# Redesigning a minibinder against a Bacillales exonuclease domain, substitution by substitution

The target is an exonuclease domain-containing protein from Bacillales.

Target sequence: MNYIIFDLEATCWENDRTKQNEIIEIGAVKLNENLAVIGEFQTFIKPKLNPILSDFCKKLTSISQKEVDQAPSFGEAISHFQNWIGSEYHLCSWGFYDKKQLKIKYSSKYLIG

Starting binder: MSLEEALKDAKIYPYMAKLKLLMKARRAKSRGEYDPKIKEKYREIGKKMEKIYEEMVKAVKKAYEKKGDKFTYYDFEKIASEYEKKFEEALQ

Co-folded model of the target and the binder:
């Protein structure tokens, strides 16, 4: 069973609570049972609800408007990520670790808020 | 929870921190901003992360020595939570 170490970046605003955060980058590393790196994954994601990144977001994440404008949609990016993950895995990210976890659980949460 | 299980789980944490550093480096490279000085800065952060991992391992071993068979995943998570903060600070 492999370990999928992943991290997400999302749209953000300094002082605007009306905006919904959307995932704009997935980075991940795949480790085998011996904790050796056997794969890497990265994709940007084009935000749907607020397609123009705030200046705050660009400063905080260092992600440019061009990078998200040229990126796949959320649905496409998640499909590519799920295919790369494969089957029978543990998901690992900050504050979340579950050896029994078999599937991705962070899909639309960041899009809807 | 066995000590072997706790140490294996502890080894995941530096990988989570290194992934954040890798993503920062990739963005800098795509913008032509990954000069030799910034590359060296990220190498030094990586060295700090390895030192933090070594301290985490010692903390897990020390807690296990105190509790033995009573050491639980909850005890591990308390230690891991403290060290997550240290990894985050090193990324600043």
């Amino acid at each position: 069973m492999n370990y999928i170490i992943f991290d997400l970046e999302a749209t953000c605003w300094e002082n605007d609570r009306t905006k919904q955060n959307e995932i704009i980058e997935i980075g991940a590393v795949k480790l085998n049972e011996n904790l050796a790196v056997i794969g890497e994954f990265q994709t940007f994601i084009k935000p749907k609800l607020n397609p123009i990144l705030s200046d705050f977001c660009k400063k905080l994440t260092s992600i440019s408007q061009k990078e998200v404008d040229q990126a796949p949609s959320f649905g496409e990016a998640i499909s590519h990520f799920q295919n790369w993950i494969g089957s029978e895995y543990h998901l690992c990210s900050w504050g979340f670790y579950d050896k029994k976890q078999l599937k991705i659980k962070y899909s639309s949460k960041y899009l809807i808020g | 929870m066995s000590l072997e299980e706790a140490l294996k789980d502890a080894k995941i944490y530096p990988y989570m921190a290194k992934l954040k550093l890798l993503m920062k480096a990739r963005r800098a490279k795509s913008r032509g901003e990954y000069d030799p000085k910034i590359k060296e800065k990220y190498r030094e952060i990586g060295k700090k992360m390895e030192k933090i991992y070594e301290e985490m391992v010692k903390a897990v071993k020390k807690a296990y020595e105190k509790k033995g068979d009573k050491f639980t995943y909850y005890d591990f998570e308390k230690i891991a939570s403290e060290y997550e903060k240290k990894f985050e600070e090193a990324l600043q």

Every structure here is modelled, and every gain or loss reflects a structure prediction model's interface score for the variant, not a laboratory measurement.

## Trial 1: D9L/M16G/M23K

All three positions are on the binder's helix 1. D9 has no steady contact with the target. M16 packs against the target's I5, C92, S93 and W94, and M23 lies against its D7, E25 and G27.

The triple variant scores below the baseline, which stays as it is. K23 forms salt bridges with the target's D7 and E9, but G16 keeps only a faint touch on I5 and W94, and the whole binder settles differently. Glycine has no side chain to fill the space methionine leaves, which probably costs something, though the trial can't separate the three substitutions.

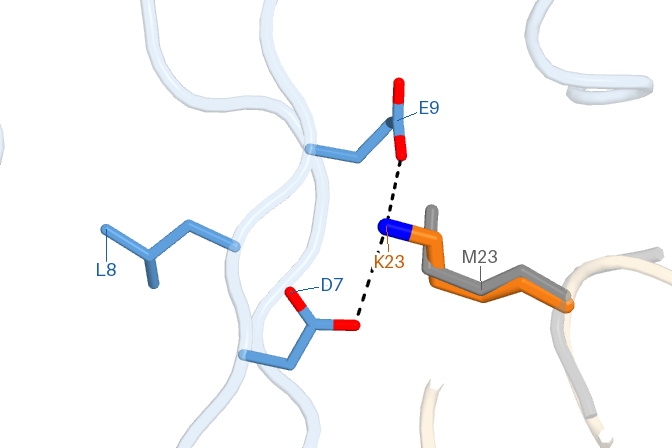
M23K near the target's D7, L8 and E9, with the old binder laid onto the new pose; the old side chain is gray, the new one orange and the target's residues blue. Here and below, any dashes link polar atoms that lie close in one sampled model; the text follows the consensus of the predictions, so the two can differ.

## Trial 2: K11Y/R27E/E84W

K11, on helix 1, packs on the target's L35. R27, further along the same helix, forms salt bridges with the target's E9 and E25, hydrogen-bonds to the backbone of T61, and packs on E9, T61, S62 and I63. E84, on helix 3, rests against W94.

This variant is predicted to bind far worse, and the baseline is kept. The model can't place the complex with confidence, so there are no new contacts to read. A likely contributor is charge: R27E puts an acid in front of two target acids.

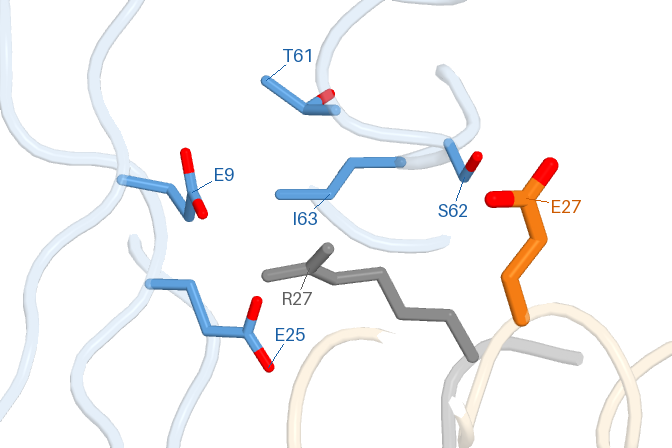
R27E, laid onto the earlier design's pose, near the target's E9, E25, T61, S62 and I63.

## Trial 3: E5K/D9E/Y13E

These are helix 1 positions at the edge of the interface or off it. E5 and D9 make no steady contact with the target, and Y13 only grazes its W94.

The combination is a poorer predicted binder than the baseline, which stands. E13 gains a hydrogen bond to W94, but elsewhere the binder's K8 loses its hydrogen bond to the backbone of the target's E33, and I12 loses its packing on L35. One new polar contact probably doesn't repay those losses.

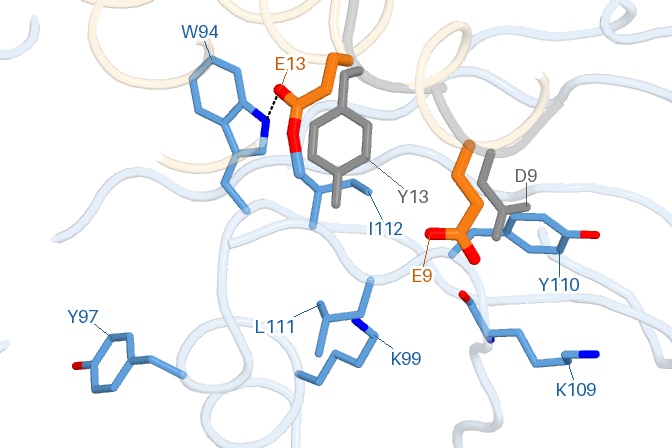
D9E and Y13E, with target residues including W94, Y97, K99 and K109.

## Trial 4: D9N/M23L/R27K

D9 still has no steady partner. M23 covers the target's D7, E25 and G27, and R27 holds E9 and E25 through salt bridges while also reaching the backbone of T61.

The predicted result is a loss, so the baseline doesn't change. K27 keeps both salt bridges and the hydrogen bond to T61's backbone, but of R27's packing only S62 remains. L23 touches only G27, and the pose shifts. Reduced packing at both positions is a plausible cause; the charge itself is preserved.

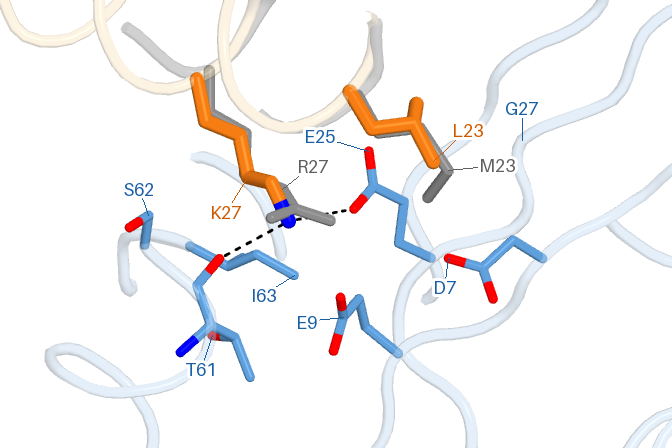
R27K and M23L near the target's D7, E9, E25, G27, T61, S62 and I63.

## Trial 5: I12L/M16A/S30K

On helix 1, I12 packs on the target's Y3, I5, L35 and C92, M16 on I5, C92, S93 and W94, while S30 hydrogen-bonds to E67.

Together these substitutions are expected to hurt, and the baseline holds. K30 does form a salt bridge with E67. Against that, L12 loses C92, A16 keeps only W94, and the binder's R26, R27 and R31 each drop a packing contact. The likeliest reading is that the extra charge pair doesn't offset the lost packing.

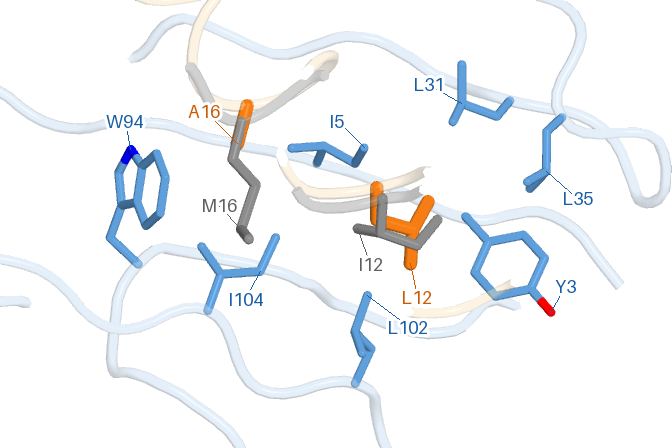
I12L and M16A, with target residues including Y3, I5, L35 and W94.

## Trial 6: Y15H

Y15 sits mid-helix 1, packing on the target's L31 and hydrogen-bonding to the backbone of L35. This substitution is tested alone.

It scores above the baseline, so H15 is carried forward. The new residue makes the same listed contacts as the old one, and the only recorded change nearby is that M16 no longer packs on C92. The contacts therefore don't explain the predicted gain. Histidine is smaller than tyrosine and may simply fit more easily, but that is a guess.

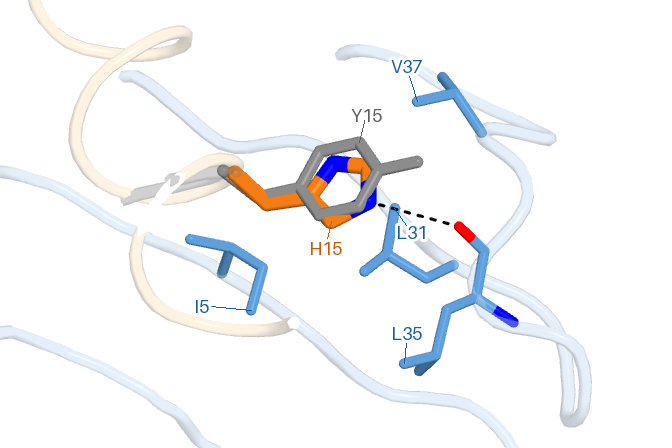
Y15H near the target's I5, L31, L35 and V37.

## Trial 7: H15K/A17L/R27Y

H15 now holds the spot by the target's L31 and L35. A17, two residues along, packs on W94. R27 still pairs with E9 and E25, hydrogen-bonds to T61's backbone, and packs on E9, S62 and I63.

The variant falls far below the baseline, which is retained, and no reliable complex is predicted. Tyrosine at 27 can't replace arginine's positive charge beside two acids, a probable factor, but K15 and L17 may share the blame.

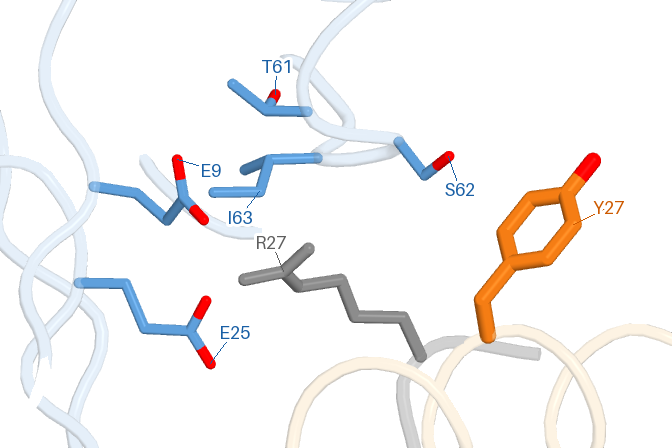
R27Y, laid onto the earlier design's pose, near the target's E9, E25, T61, S62 and I63.

## Trial 8: E5D/I12L/A17Y

E5 has no steady target contact. I12 packs on the target's Y3, I5, L35 and C92, and A17 on its W94.

The score is about level with the baseline, and nothing is carried forward. L12 keeps only L35, and Y17 stays on W94. Elsewhere, K11 gains a hydrogen bond to the backbone of N34, L22 reaches E40 and R27 reaches F44, while M16 loses S93 and K20 loses its packing on D7. Gains and losses seem roughly to cancel.

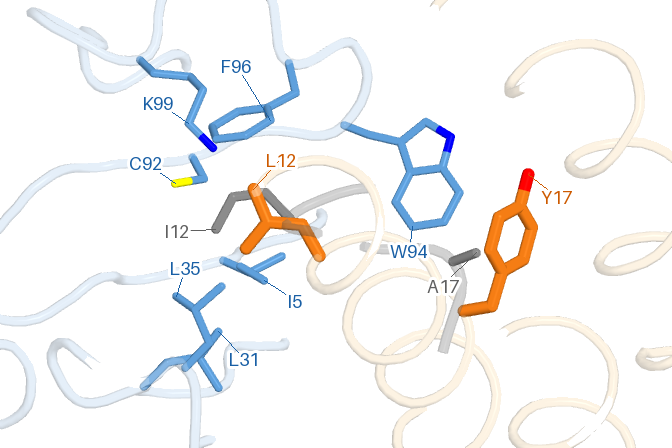
I12L and A17Y, with target residues including I5, L35, C92 and W94.

## Trial 9: M23K

M23 packs on the target's D7, E25 and G27, with the binder's R27 working on the neighboring acids. Here the lysine is tested on its own.

It is predicted to bind far worse, so M23 remains in the baseline. That comes despite K23 forming salt bridges with D7, E9 and E25. R27 loses both its salt bridge and its packing with E9, and K23 no longer packs on G27. The new lysine probably competes with an arginine that already serves this acidic patch.

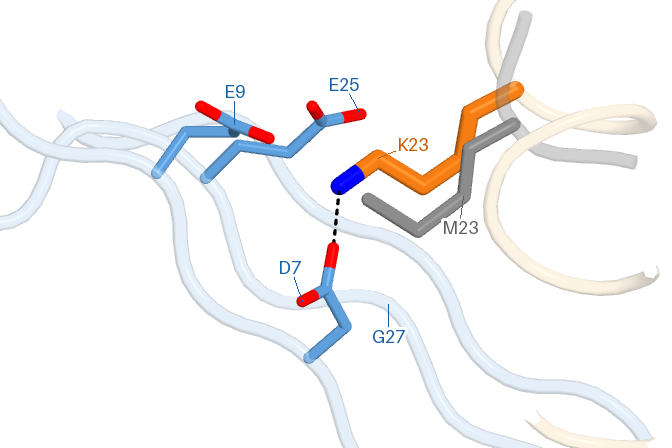
M23K near the target's D7, E9, E25 and G27.

## Trial 10: M16S/L19M/R27F

M16 packs on the target's I5, S93 and W94. L19 sits centrally, against I5, F6, D7, G27 and A28. R27 makes its usual salt bridges to E9 and E25.

This is a large predicted loss, and the baseline is unchanged. The model gives no dependable placement for the variant. Phenylalanine can't form salt bridges, so removing the charge at 27 is a reasonable suspect, although S16 also gives up hydrophobic surface.

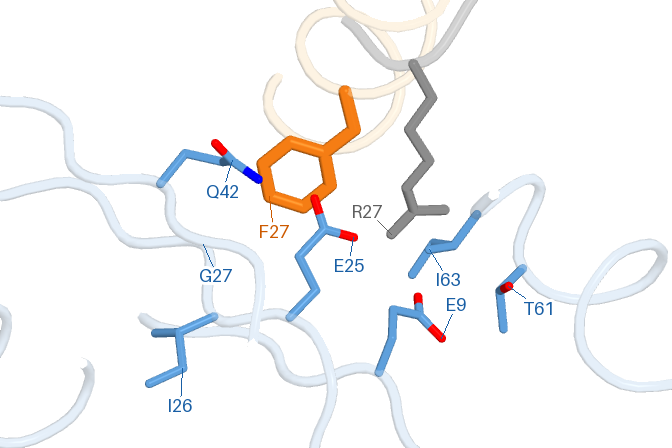
R27F, with target residues including E9, E25, Q42, T61 and I63.

## Trial 11: E5I/L19Q/Y73L

E5 on helix 1 and Y73 on helix 3 make no steady contact with the target. L19 packs on the target's I5, F6, D7, G27 and A28.

The variant scores far below the baseline, which survives. Q19 hydrogen-bonds to the backbone of G27 and still packs on F6, G27 and A28, but loses I5 and D7. H15 loses its hydrogen bond to L35's backbone, and S30 its bond to E67. A polar side chain probably suits this largely hydrophobic spot less well, but Y73L and E5I can't be ruled out.

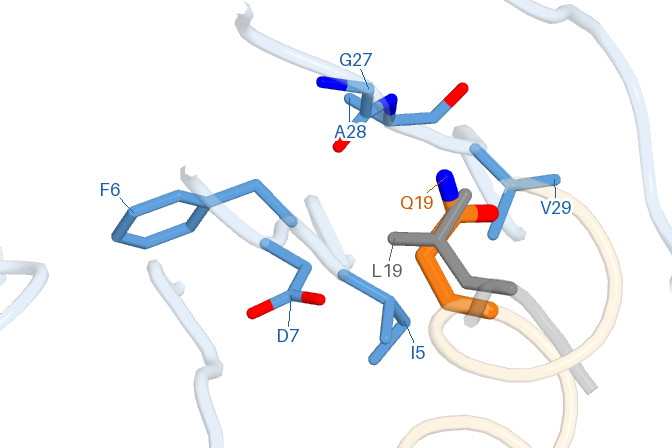
L19Q near the target's I5, F6, D7, G27, A28 and V29.

## Trial 12: M23Q/R26L/R27N

Three neighbors on helix 1 change: M23 packs on the target's D7, E25 and G27, R26 on its Q42, and R27 pairs with E9 and E25.

The predicted loss is large, and the baseline stays put. No trustworthy pose emerges. Two positive charges vanish from a stretch facing target acids, which likely matters, though the share of each substitution is unknown.

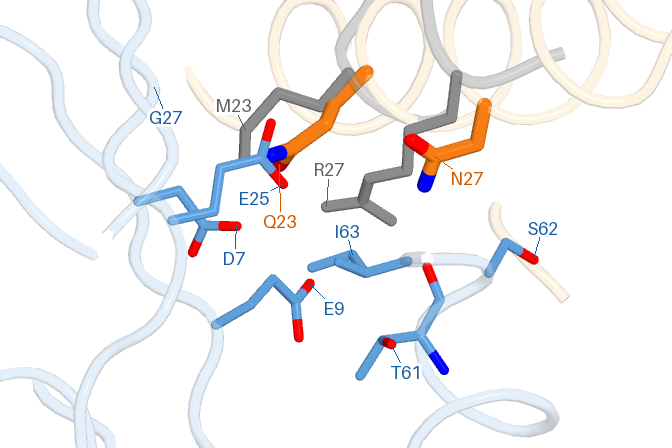
R27N and M23Q, laid onto the earlier design's pose, near the target's D7, E9, E25, G27, T61, S62 and I63.

## Trial 13: M16D/R31V/F76P

M16 packs on the target's I5, S93 and W94. R31, near the end of the helix 1 contacts, packs on S62 and hydrogen-bonds to its backbone. F76, on helix 3, has no steady target contact.

The variant is a far poorer predicted binder, leaving the baseline in place, and the complex can't be modelled confidently. Proline tends to break helices, so F76P may harm the fold itself; D16 and V31 remain possible contributors.

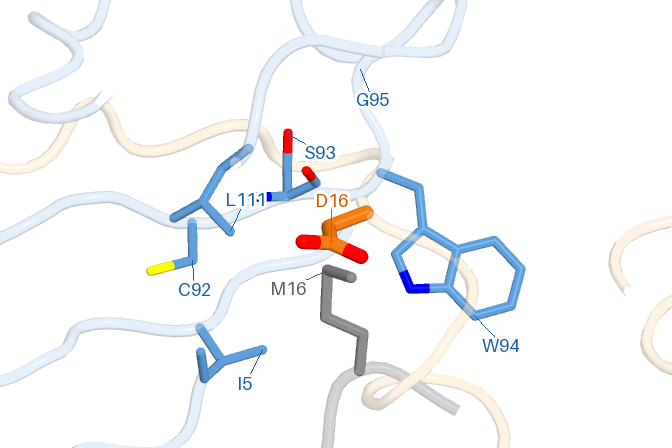
M16D, laid onto the earlier design's pose, with target residues including I5, C92, S93 and W94.

## Trial 14: D9L/R26W/E77A

D9 on helix 1 and E77 on helix 3 make no steady contact with the target. R26 packs on the target's Q42.

The trio is predicted to bind better, and all three substitutions join the baseline. W26 spreads over E40, F41 and Q42, while L22 now reaches E40 and R27 reaches F44. Tryptophan's large aromatic surface plausibly helps here, but D9L and E77A arrive with it, so the credit stays shared.

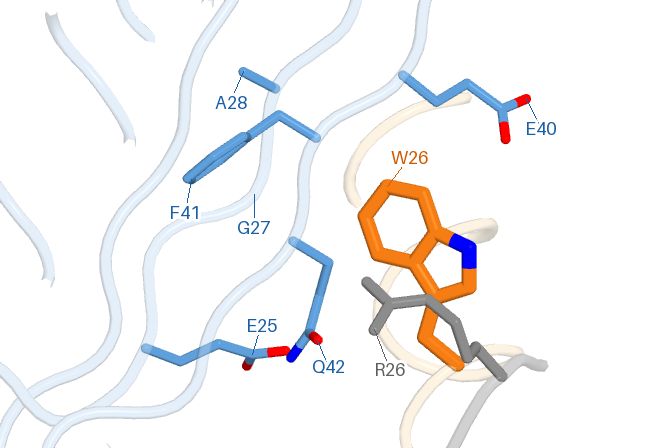
R26W near the target's E25, G27, A28, E40, F41 and Q42.

## Trial 15: K8R/P14Y/E84Q

K8, early in helix 1, packs on the target's Y3 and hydrogen-bonds to it. P14 has no steady target contact, and E84 on helix 3 only brushes Y97.

The result is a predicted gain, and R8, Y14 and Q84 are all carried forward. R8 keeps the hydrogen bond to Y3, adds one to the backbone of E33, and packs on L35. Q84 packs on W94, and S30 picks up F44. Arginine's larger polar group may allow the extra bonding, though the three substitutions aren't separated.

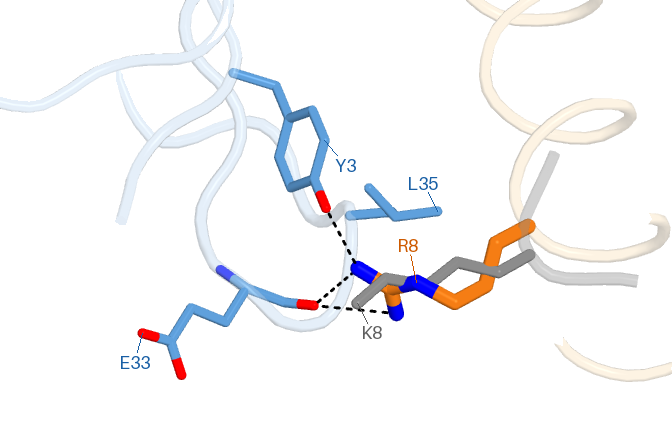
K8R near the target's Y3, E33 and L35.

## Trial 16: K20M/M23K/W26R

K20 packs on the target's D7 and W94 and forms a salt bridge with D7. M23 packs on D7, E25 and G27, and W26 covers E40, F41 and Q42.

This combination is expected to hurt badly, and the baseline is kept. R26 forms a salt bridge with E40 and K23 pairs with D7 and E9, but M20 retains only packing on D7, and R27 loses its salt bridge with E9. As a group, the new charge pairs probably don't make up for the contacts given away.

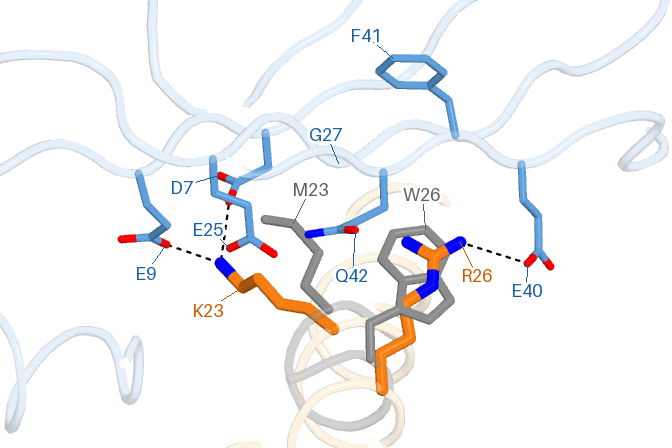
W26R and M23K, with target residues including D7, E9, E25, E40 and Q42.

## Trial 17: A77N

A77 is on helix 3, without a steady target contact. It changes alone.

The score barely moves, and A77 stays. N77 doesn't meet the target either; the one recorded difference is that K20 stops packing on D7. A position this far from the interface would be expected to have little direct effect.

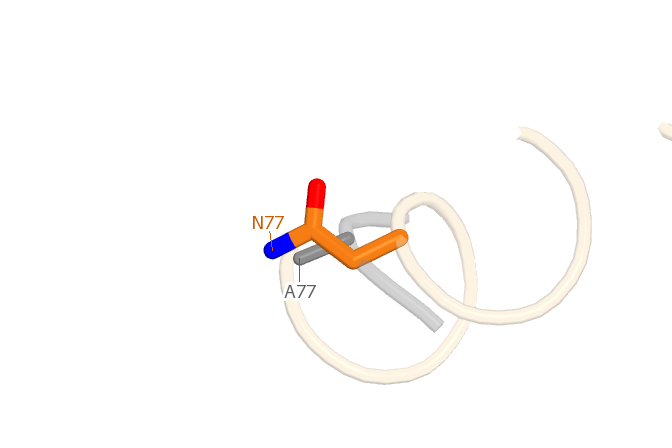
A77N on helix 3, with no target residue close enough to be drawn.

## Trial 18: K11V

K11, on helix 1, packs on the target's L35. This is another single substitution.

It scores about the same as the baseline, so K11 is retained. V11 still packs on L35; H15 gains I5 but loses its hydrogen bond to L35's backbone. Contact with a hydrophobic leucine seems not to require the lysine's charge.

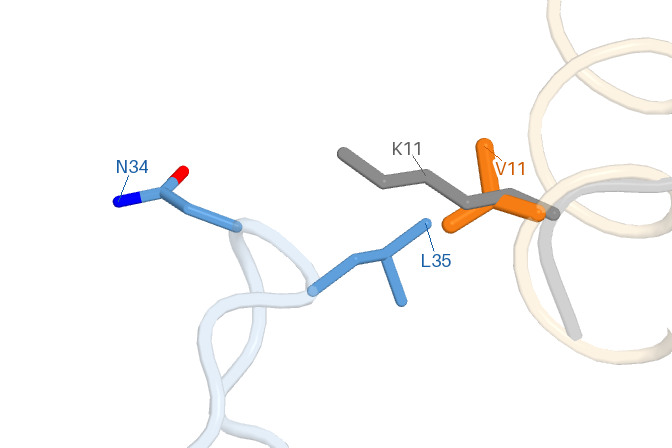
K11V near the target's N34 and L35.

## The best design

The best design overall is the baseline left by trial 15, carrying K8R, D9L, P14Y, Y15H, R26W, E77A and E84Q. It is predicted to bind far better than the start, with a confidently modelled interface.

Final binder: MSLEEALRLAKIYYHMAKLKLLMKAWRAKSRGEYDPKIKEKYREIGKKMEKIYEEMVKAVKKAYEKKGDKFTYYDFAKIASEYQKKFEEALQ

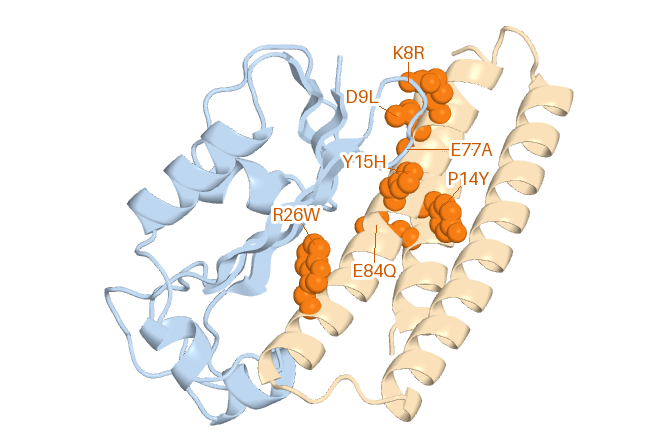
The whole final complex, with the target in pale blue, the binder in pale orange, and the side chains that differ from the start as orange spheres.

## What this target wants from a binder

The predictions favor one long helix carrying nearly all the contacts, with helix 3 adding a touch on the target's W94 through Q84.

In the middle, they favor hydrophobic side chains: L19 against I5, F6, G27 and A28, and M16 against I5 and W94. Smaller or polar replacements at 16 appear only in losing combinations, so that lesson is probable rather than isolated. M23 is clearer, because lysine there is strongly unfavorable even alone, despite its new salt bridges.

Next to that core, R27 answers the target's E9 and E25. No replacement tried there scores well, not even charge-preserving lysine, though every one comes with other substitutions. K20 adds a salt bridge to D7.

At the edges, a broad aromatic at 26 over E40, F41 and Q42 and an arginine at 8 near Y3 and E33 both belong to winning combinations. Histidine at 15 is favored over tyrosine on its own, for reasons the contacts don't show. Position 11 accepts lysine or valine.

What to avoid, then, is judging a substitution by the salt bridge it adds. Here, new charge pairs often come with lost packing or a disturbed R27, and the predicted binding suffers.